# Designing a minibinder for L-ornithine N(alpha)-acyltransferase

A tryptophan stands out among the helices that form this site on L-ornithine N(alpha)-acyltransferase from Pseudomonadota. Around it lie greasy side chains, several glycines and a few arginines. All structures and changes in binding described here are predictions, not measurements.

Target sequence: MRDLPLPTMPLSDLRGDTSRRSLHESSPTPQARRIDAAQLEIVWARDEDEVRQAQRLRHLVFAEEMGARLSVPHGSPAGHDIDMFDPFCEHLLVRAPGERGEPGPVIGTYRVLTPDSARRIGGLYSETEFDLTRLRPLRSTMVELGRSCVHPAWRSGGAILALWGALAEFMVRNKLDTMVGCASVSMRDGGHFAASLWEQLRHTHLAPIELQVQPRLALPVDELQHDLVVEAPALIKGYLRCGAKVLGPPAWDPDFNTADLPMLMRIADLPLRYRKHFLGQ

Starting 89-residue minibinder: MKEKLLEAKEEFAKNASDENIEKIVKLILEGDPSDFDEEVSDLMMDVLDAKDITESNRKKLKEAMREMALNATEEQLPFFLLFFFLRKQ

Co-folded model of the target and the binder:
């Protein structure tokens, strides 16, 4: 019996209606700092200290702000979100402006698991939530994205777009053509929004059957209200405009209390008028 | 803002001059980011698609589009995420 219960904790403990564990979602809007986005520094982490800065930001956002129950390795330093994939990932950082030649603080991050690194660790993070067997033909040129977040004091579109631009450049430089990841949707309302979003997306943006995947712990959509007319969160809507597909029904992640939509984006699926400008066609 | 940009795009379609692209770029860079939506995004793509735009002017427009998008709000992300696939140098 897998009834998705009403929240087992008071709603006040569930944290906002967005999640940033996998693919970035829309942030709640506390008053964000206004920044000149041209002053943001975008770098790939070069050493363990820079990875630790990303891990501290992830802890701030996922554990402290969102209340997620992180399962970190034994011996991990306090105040860090760390998992077994981190040593195998490339970590993209956005820094706010520094002072007098000093690097500024990390205010945004993604992590990227390349095909070669996925082979070395033996899999993808998303395999903990989904059976990805059907994606096997794509794996040689597919990256997995995850652990994206932006510091709450710095939430505007600029940081997210800067991260995305650097990711796009990375993909082209490394001849990678596919991105996979989970877009987390809030369960704050008990799951009805996520169930309704899935019902809409399965009719409009579902991947071909040969790429469809199944969750290991499914959100019980049939037991939830799934006929609400909903609008996808802004970042998910942006992915859909880029030609992203949903791969199947959402998984429930009890530790984050999110509904995770498995999403795939292929460069070949970008809208044609944009592919002309990106691929030179 | 939209009306001015539509007018500037129509003038550019009639005469793809450097002066007319500069008018579009100025409107983009000086515009209020909160006014940018799917229609504005489509107008900018129409200019990029013009047959008689020079590569120099295409690059200038792409740079303005990126700068505008970096100042967009989160609610505007859907309209601008694709601009970051536009090739840089």
């Amino acid at each position: 019996m897998r009834d998705l219960p009403l929240p087992t904790m008071p709603l006040s403990d569930l944290r906002g209606d967005t999640s940033r564990r996998s693919l970035h979602e829309s942030s709640p809007t506390p008053q964000a700092r206004r920044i000149d986005a041209a002053q943001l520094e975008i770098v790939w982490a070069r050493d363990e200290d820079e990875v630790r800065q990303a891990q501290r930001l992830r802890h701030l956002v996922f554990a402290e702000e969102m209340g997620a129950r992180l399962s970190v390795p034994h011996g991990s330093p306090a105040g860090h979100d760390i998992d077994m994939f981190d040593p195998f990932c490339e970590h993209l950082l956005v820094r706010a402006p520094g002072e007098r030649g000093e690097p500024g603080p990390v205010i945004g991050t993604y992590r990227v698991l390349t095909p070669d690194s996925a082979r070395r660790i033996g899999g993808l993070y998303s395999e903990t939530e989904f059976d990805l067997t059907r994606l096997r033909p794509l794996r040689s040129t597919m990256v997995e994205l995850g652990r994206s977040c932006v510091h709450p004091a710095w939430r505007s579109g600029g940081a997210i777009l800067a991260l995305w631009g650097a990711l796009a450049e990375f993909m082209v430089r490394n001849k990678l053509d596919t991105m996979v990841g989970c877009a987390s949707v809030s369960m704050r309302d008990g799951g009805h929004f996520a169930a309704s979003l899935w019902e809409q997306l399965r009719h409009t943006h579902l991947a071909p059957i040969e790429l469809q995947v199944q969750p290991r712990l499914a959100l019980p959509v049939d037991e939830l209200q799934h006929d609400l007319v909903v609008e996808a969160p802004a970042l998910i809507k942006g992915y859909l405009r880029c030609g992203a597909k949903v791969l199947g029904p959402p998984a429930w992640d009890p530790d984050f209390n999110t509904a995770d939509l498995p999403m795939l984006m292929r460069i070949a699926d970008l809208p044609l008028r944009y592919r002309k400008h990106f691929l030179g066609q | 803002m939209k009306e001015k940009l539509l007018e500037a795009k129509e003038e550019f379609a009639k005469n793809a001059s450097d002066e007319n692209i500069e008018k579009i770029v100025k409107l983009i860079l000086e515009g209020d980011p909160s006014d940018f939506d799917e229609e504005v995004s489509d107008l900018m793509m129409d200019v990029l698609d013009a047959k008689d735009i020079t590569e120099s002017n295409r690059k200038k427009l792409k740079e303005a589009m990126r700068e505008m998008a970096l100042n967009a709000t989160e609610e505007q992300l859907p309209f601008f995420l694709l601009f970051f696939f536009l090739r840089k140098q």

The binder's fifth helix lays leucines and phenylalanines against the target's Trp164 and its surroundings, while acidic residues on its third helix pair with target arginines. Each step makes substitutions in the baseline, the best design so far, and is judged against it.

## Leu77Ala/Leu81Gln/Phe84Arg/Phe85Met

What follows from replacing four hydrophobic residues on the fifth helix?

The variant scores far below the baseline, and no reliable complex emerges. The original residues cover target Ile160, Leu161, Trp164 and Phe278. Shrinking one and making two polar probably undermines this greasy core, though their separate effects are unknown.

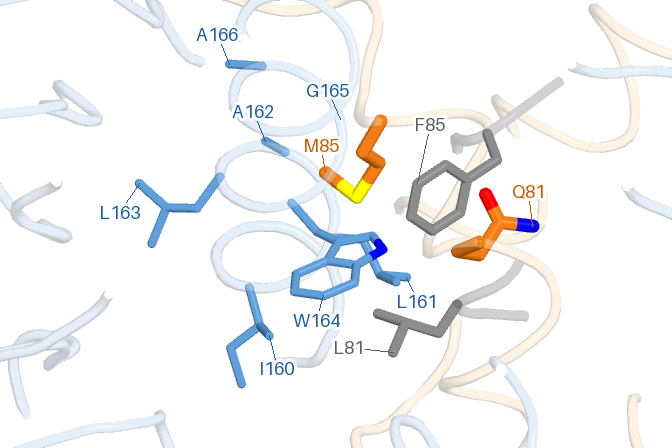
Phe85Met and Leu81Gln, overlaid on the earlier pose near target Leu161 and Trp164, with old side chains gray, new ones orange and the target blue. Here and below, any dashes link polar atoms that lie close in one sampled model; a bond that most other predictions lack is treated as absent in the text.

## Leu82Thr

How does a smaller, more polar residue fare on the same helix?

It scores level with the baseline, which stays. Leucine touches target Cys242, Pro271 and Tyr274; threonine gives up only Pro271, a contact that seems dispensable here.

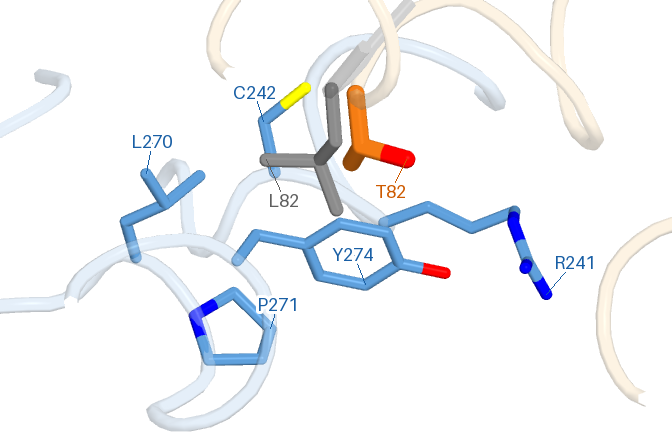
Leu82Thr beside target Cys242, Pro271 and Tyr274.

## Glu74Phe/Phe79Trp/Phe80Met/Arg87Glu

What do these four changes along and just beyond the fifth helix do?

Their predicted effect is negative. Phe74 trades target Ser156 for Ile160 and Leu235, and Trp79 spreads over Ala234, Lys237, Gly238 and Arg241. The binder shifts, however, and its Leu77 and Pro78 lose target Ile160 and Ala234, respectively. The new contacts may come at the expense of the existing fit.

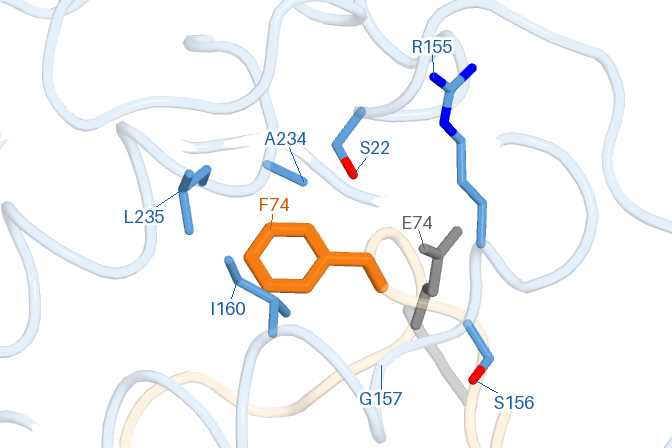
Glu74Phe near target Ser156, Ile160 and Leu235.

## Leu81Lys

What happens when a charge enters the middle of the greasy face?

The predicted effect is neutral, and leucine is retained. Leu81 nestles against target Trp164, Gly238, Tyr239 and Cys242, whereas lysine meets Pro271 and Tyr274 in a shifted pose. The model appears to compensate by moving the binder, so this does not show that the original pocket accepts a charge.

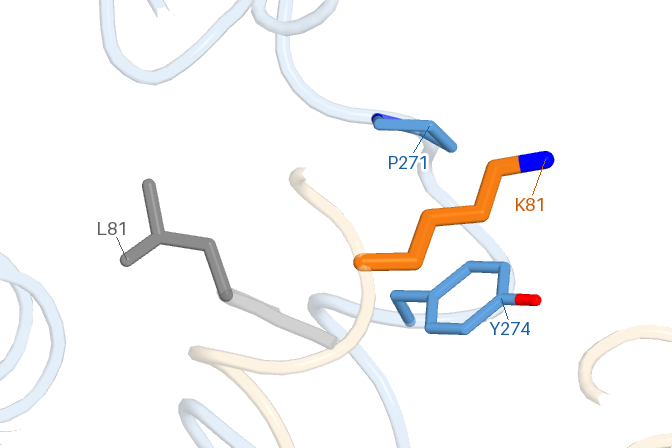
Leu81Lys by target Pro271 and Tyr274, with the old binder overlaid on the new pose.

## Met45Phe

Does an aromatic ring on the third helix make a difference?

Binding is expected to be about the same, so methionine stays. Both side chains lean on target Arg273 and Tyr274. The ring adds His277, but the binder's Phe83 loses Tyr274, perhaps an even trade.

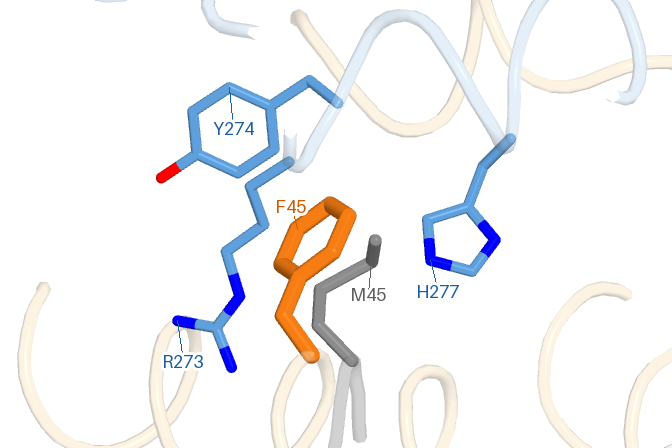
Met45Phe against target Arg273, Tyr274 and His277.

## Glu75Pro

How does proline fare early in the fifth helix?

It underperforms in silico. Glutamate only grazes target Ala234, while proline meets Ile160 as the binder moves. The binder's Leu77 loses target Ile160 and Leu161, suggesting that the rigid ring upsets the seating of this helix.

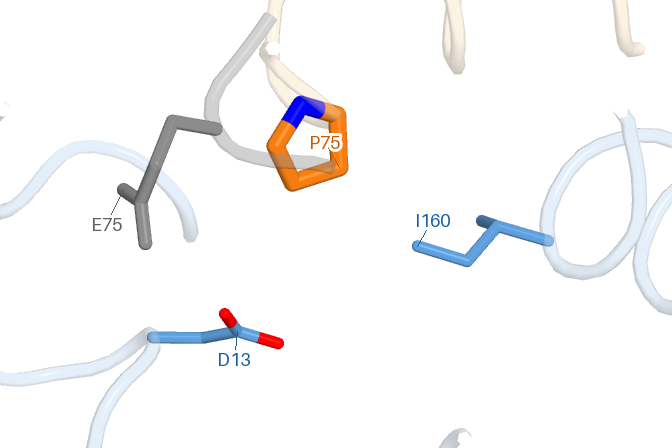
Glu75Pro near target Ile160 and Asp13.

## Glu67Gln/Leu70Tyr/Phe85Met/Lys88Leu

What comes of changing the fourth helix, the fifth and the tail together?

The variant is expected to be a stronger binder and becomes the baseline, with all four substitutions kept. Tyr70 keeps leucine's contacts with target Ala37 and Ala162, exchanging Gly158 and Leu161 for Ile35 and Leu40. Flexible Met85 still reaches target Trp164, Met265, Leu270 and Phe278, so this pocket apparently does not require a ring. Gln67 only brushes the target, and Leu88 makes no lasting contact. No single substitution can be credited.

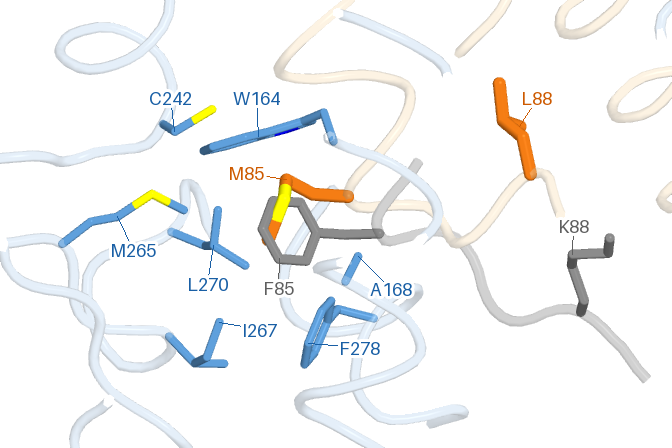
Phe85Met and Lys88Leu, with target Trp164, Met265, Leu270 and Phe278.

## Leu82Pro

What does proline do midway along the fifth helix?

The predicted effect is negative. Pro82 touches target Arg241, Cys242 and Tyr274 but misses Pro271, and the binder's Leu81 loses its backbone hydrogen bond to target Trp164. Threonine also misses Pro271 without penalty, so a distorted helix is the likelier cause.

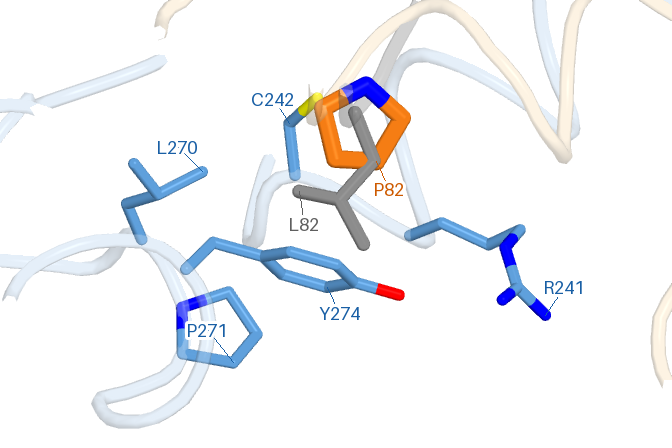
Leu82Pro among target Arg241, Cys242, Pro271 and Tyr274.

## Phe79Tyr

What is one added hydroxyl worth?

The variant scores below the baseline. Either ring rests on target Arg241, so the local contact does not explain the drop. Nearby, the binder's Leu81 loses target Trp164's hydrogen bond and Met85 loses target Met265, hinting at a looser core.

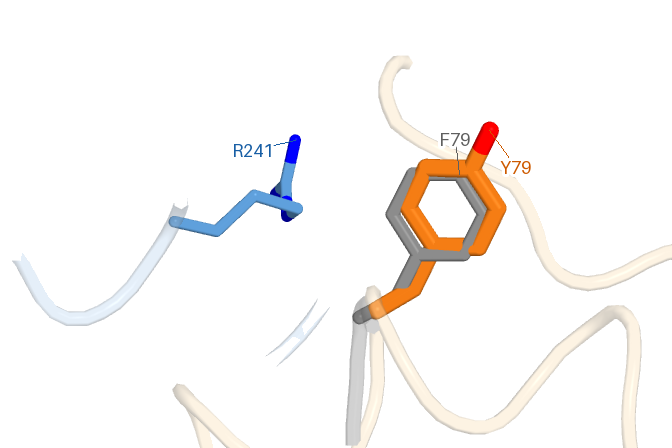
Phe79Tyr next to target Arg241.

## Asp49Met/Phe80Thr/Phe83His/Arg87Leu

What happens when two charges and two phenylalanines are replaced?

A much weaker binder is expected, with no dependable pose. In the baseline, Asp49 forms a salt bridge with target Arg273 and a hydrogen bond with His277, and Arg87 pairs with target Glu169. Phe80 and Phe83 cover target Leu161 and Tyr274. Losing both ion pairs along with greasy surface is plausibly too much at once.

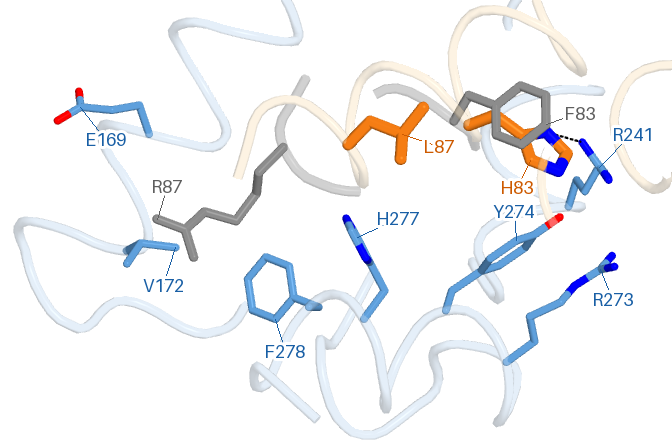
Arg87Leu and Phe83His near target Glu169, Tyr274 and Phe278.

## Leu29Met/Asp42Lys/Pro78Ser/Phe80Leu

How do four substitutions spread over three helices fare?

They underperform badly in silico. Pro78 fits against target Ala234, Lys237 and Gly238, but serine keeps only Lys237. Leu80 scarcely reaches target Leu161, Met29 loses a backbone hydrogen bond to target Arg34, and Lys42 puts a like charge near target Arg273. Any of these could contribute.

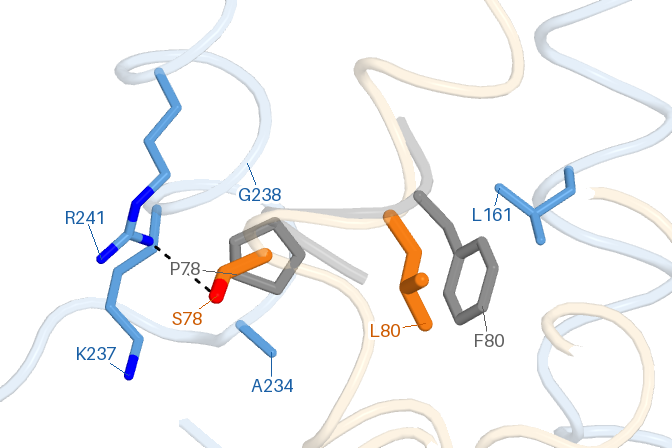
Pro78Ser and Phe80Leu near target Leu161, Ala234 and Lys237.

## Leu29Met/Ala72Arg/Phe79His/Arg87Pro

What if Leu29Met comes with different partners?

The predicted effect is strongly negative. Arg87 lies along target Val172 and Phe278, pairs with Glu169 and hydrogen-bonds to the Phe278 backbone; proline retains only the Phe278 packing. His79 makes a backbone hydrogen bond to target Arg241 but no longer packs against it, Arg72 barely meets the target, and Met29 again loses target Arg34. The missing salt bridge is one suspect among several.

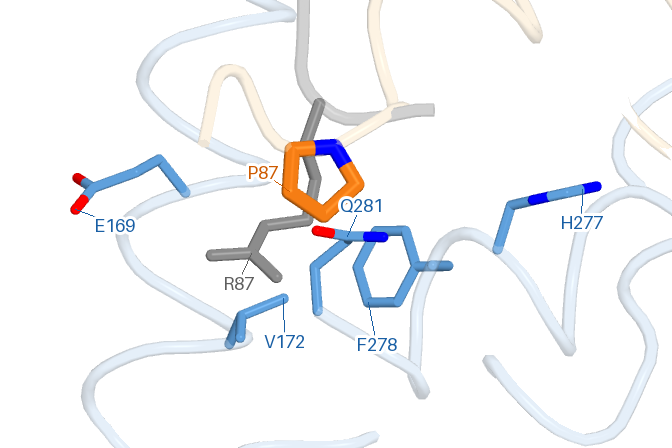
Arg87Pro beside target Glu169, Val172 and Phe278.

## Glu55Lys

What does a charge reversal on the fourth helix do?

It outperforms the baseline in silico by a wide margin and is carried forward. Neither side chain makes a lasting target contact, so the effect seems indirect. The binder's Lys62 now packs against and hydrogen-bonds to target His277, and Tyr70 gains target Gly158, while a few other contacts fade. Altered charge balance may reposition the helix, but the contacts do not establish why.

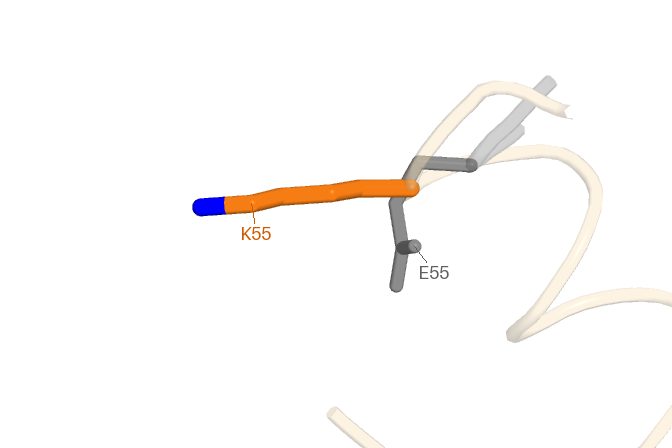
Glu55Lys, with no target residue close enough to be drawn.

## Asp42Tyr/Met45Arg/Leu77Trp/Gln89Phe

How does the interface respond to four larger side chains?

The variant scores far below the baseline and finds no convincing pose. Leu77 sits against target Ser156, Gly158, Ile160 and Leu161, where tryptophan may not fit. Arg45 would put a positive charge where methionine touches target Arg273. Positions 42 and 89 have little or no contact to lose, but the blame cannot be divided.

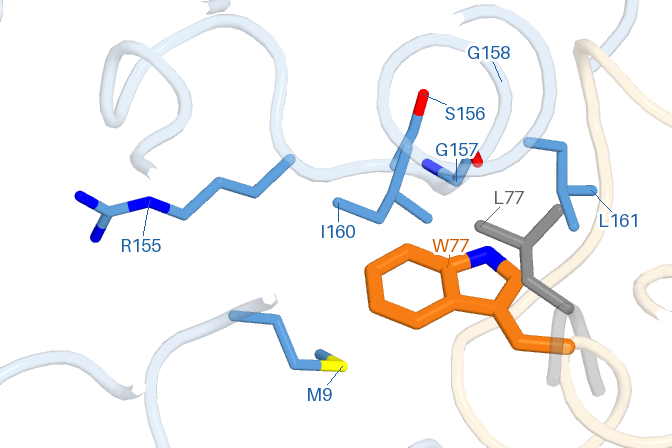
Leu77Trp near target Ser156, Gly158, Ile160 and Leu161.

## Gln67Tyr

What does a ring do at the edge of the interface?

Binding is expected to be much weaker. Glutamine only skims target Asp36, and tyrosine finds no steady partner. The binder's Lys62 lets go of target His277 and Tyr70 loses target Leu161, so the fourth helix may settle differently.

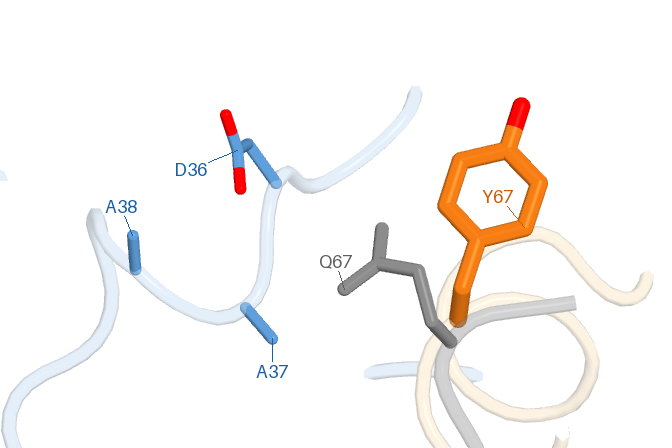
Gln67Tyr near target Asp36 and Ala37.

## Leu82Phe

How does a larger hydrophobic residue fare at position 82?

The predicted effect is sharply negative. Leucine here touches target Arg241, Cys242, Pro271 and Tyr274, whereas phenylalanine meets only Tyr274 and His277. The binder's Lys62 also loses target His277. Since smaller threonine is tolerated in the starting design, the ring is probably too bulky for this recess.

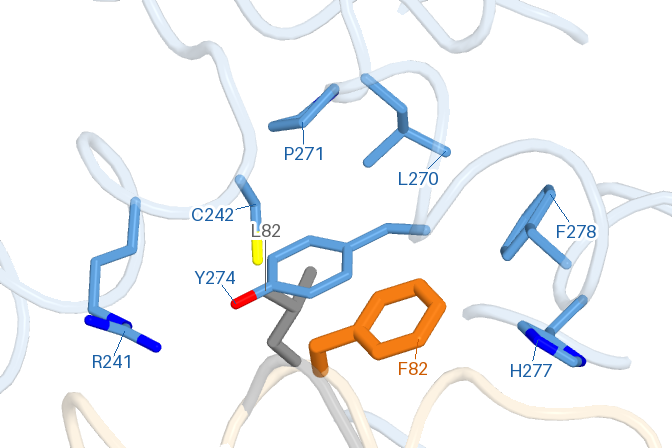
Leu82Phe among target Cys242, Pro271, Tyr274 and His277.

## Phe79Leu

What happens when position 79 stays greasy but loses its ring?

It scores below the baseline. Phenylalanine packs against target Arg241 and makes a backbone hydrogen bond to it, while leucine hardly reaches it. A flat ring may suit the arginine, though tyrosine's result shows that a ring alone is not enough.

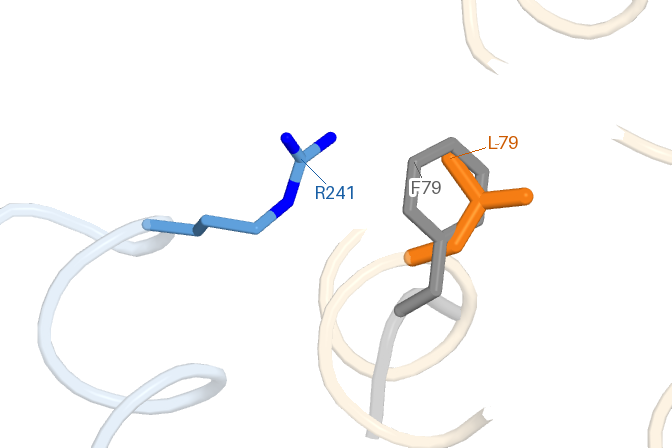
Phe79Leu beside target Arg241.

## The resulting design

The best design carries Glu55Lys/Glu67Gln/Leu70Tyr/Phe85Met/Lys88Leu. It scores far above the starting design, and its interface is modelled with confidence.

Final sequence: MKEKLLEAKEEFAKNASDENIEKIVKLILEGDPSDFDEEVSDLMMDVLDAKDITKSNRKKLKEAMRQMAYNATEEQLPFFLLFFMLRLQ

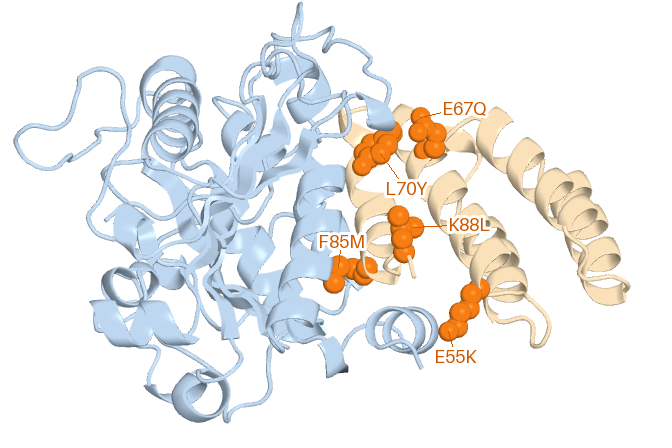
The final complex, with the target pale blue, the binder pale orange and side chains that differ from the start as orange spheres.

## What this target wants from a binder

The predictions favor a hydrophobic helix with closely fitted side chains. The binder's Leu77, Phe80 and Phe84 cover target Leu161, Leu81 and Met85 meet target Trp164, and Pro78 rests on target Ala234. Position 79 does best with phenylalanine against target Arg241, and position 82 with a modest side chain, such as leucine, beside target Cys242.

Around this core, the favored design matches charges: binder Glu38 with target Arg241, Asp46 and Asp49 with target Arg273, and Arg87 with target Glu169. On its fourth helix, Tyr70 lies against target Ala37 and Lys62 engages target His277. Lysine is preferred at position 55 despite making no lasting contact.

The predictions argue against proline at 75 or 82, phenylalanine at 82, tyrosine at 67 or 79, leucine at 79, and removing several greasy or charged contacts together. Added contacts do not guarantee a predicted gain, especially when the binder shifts to make them.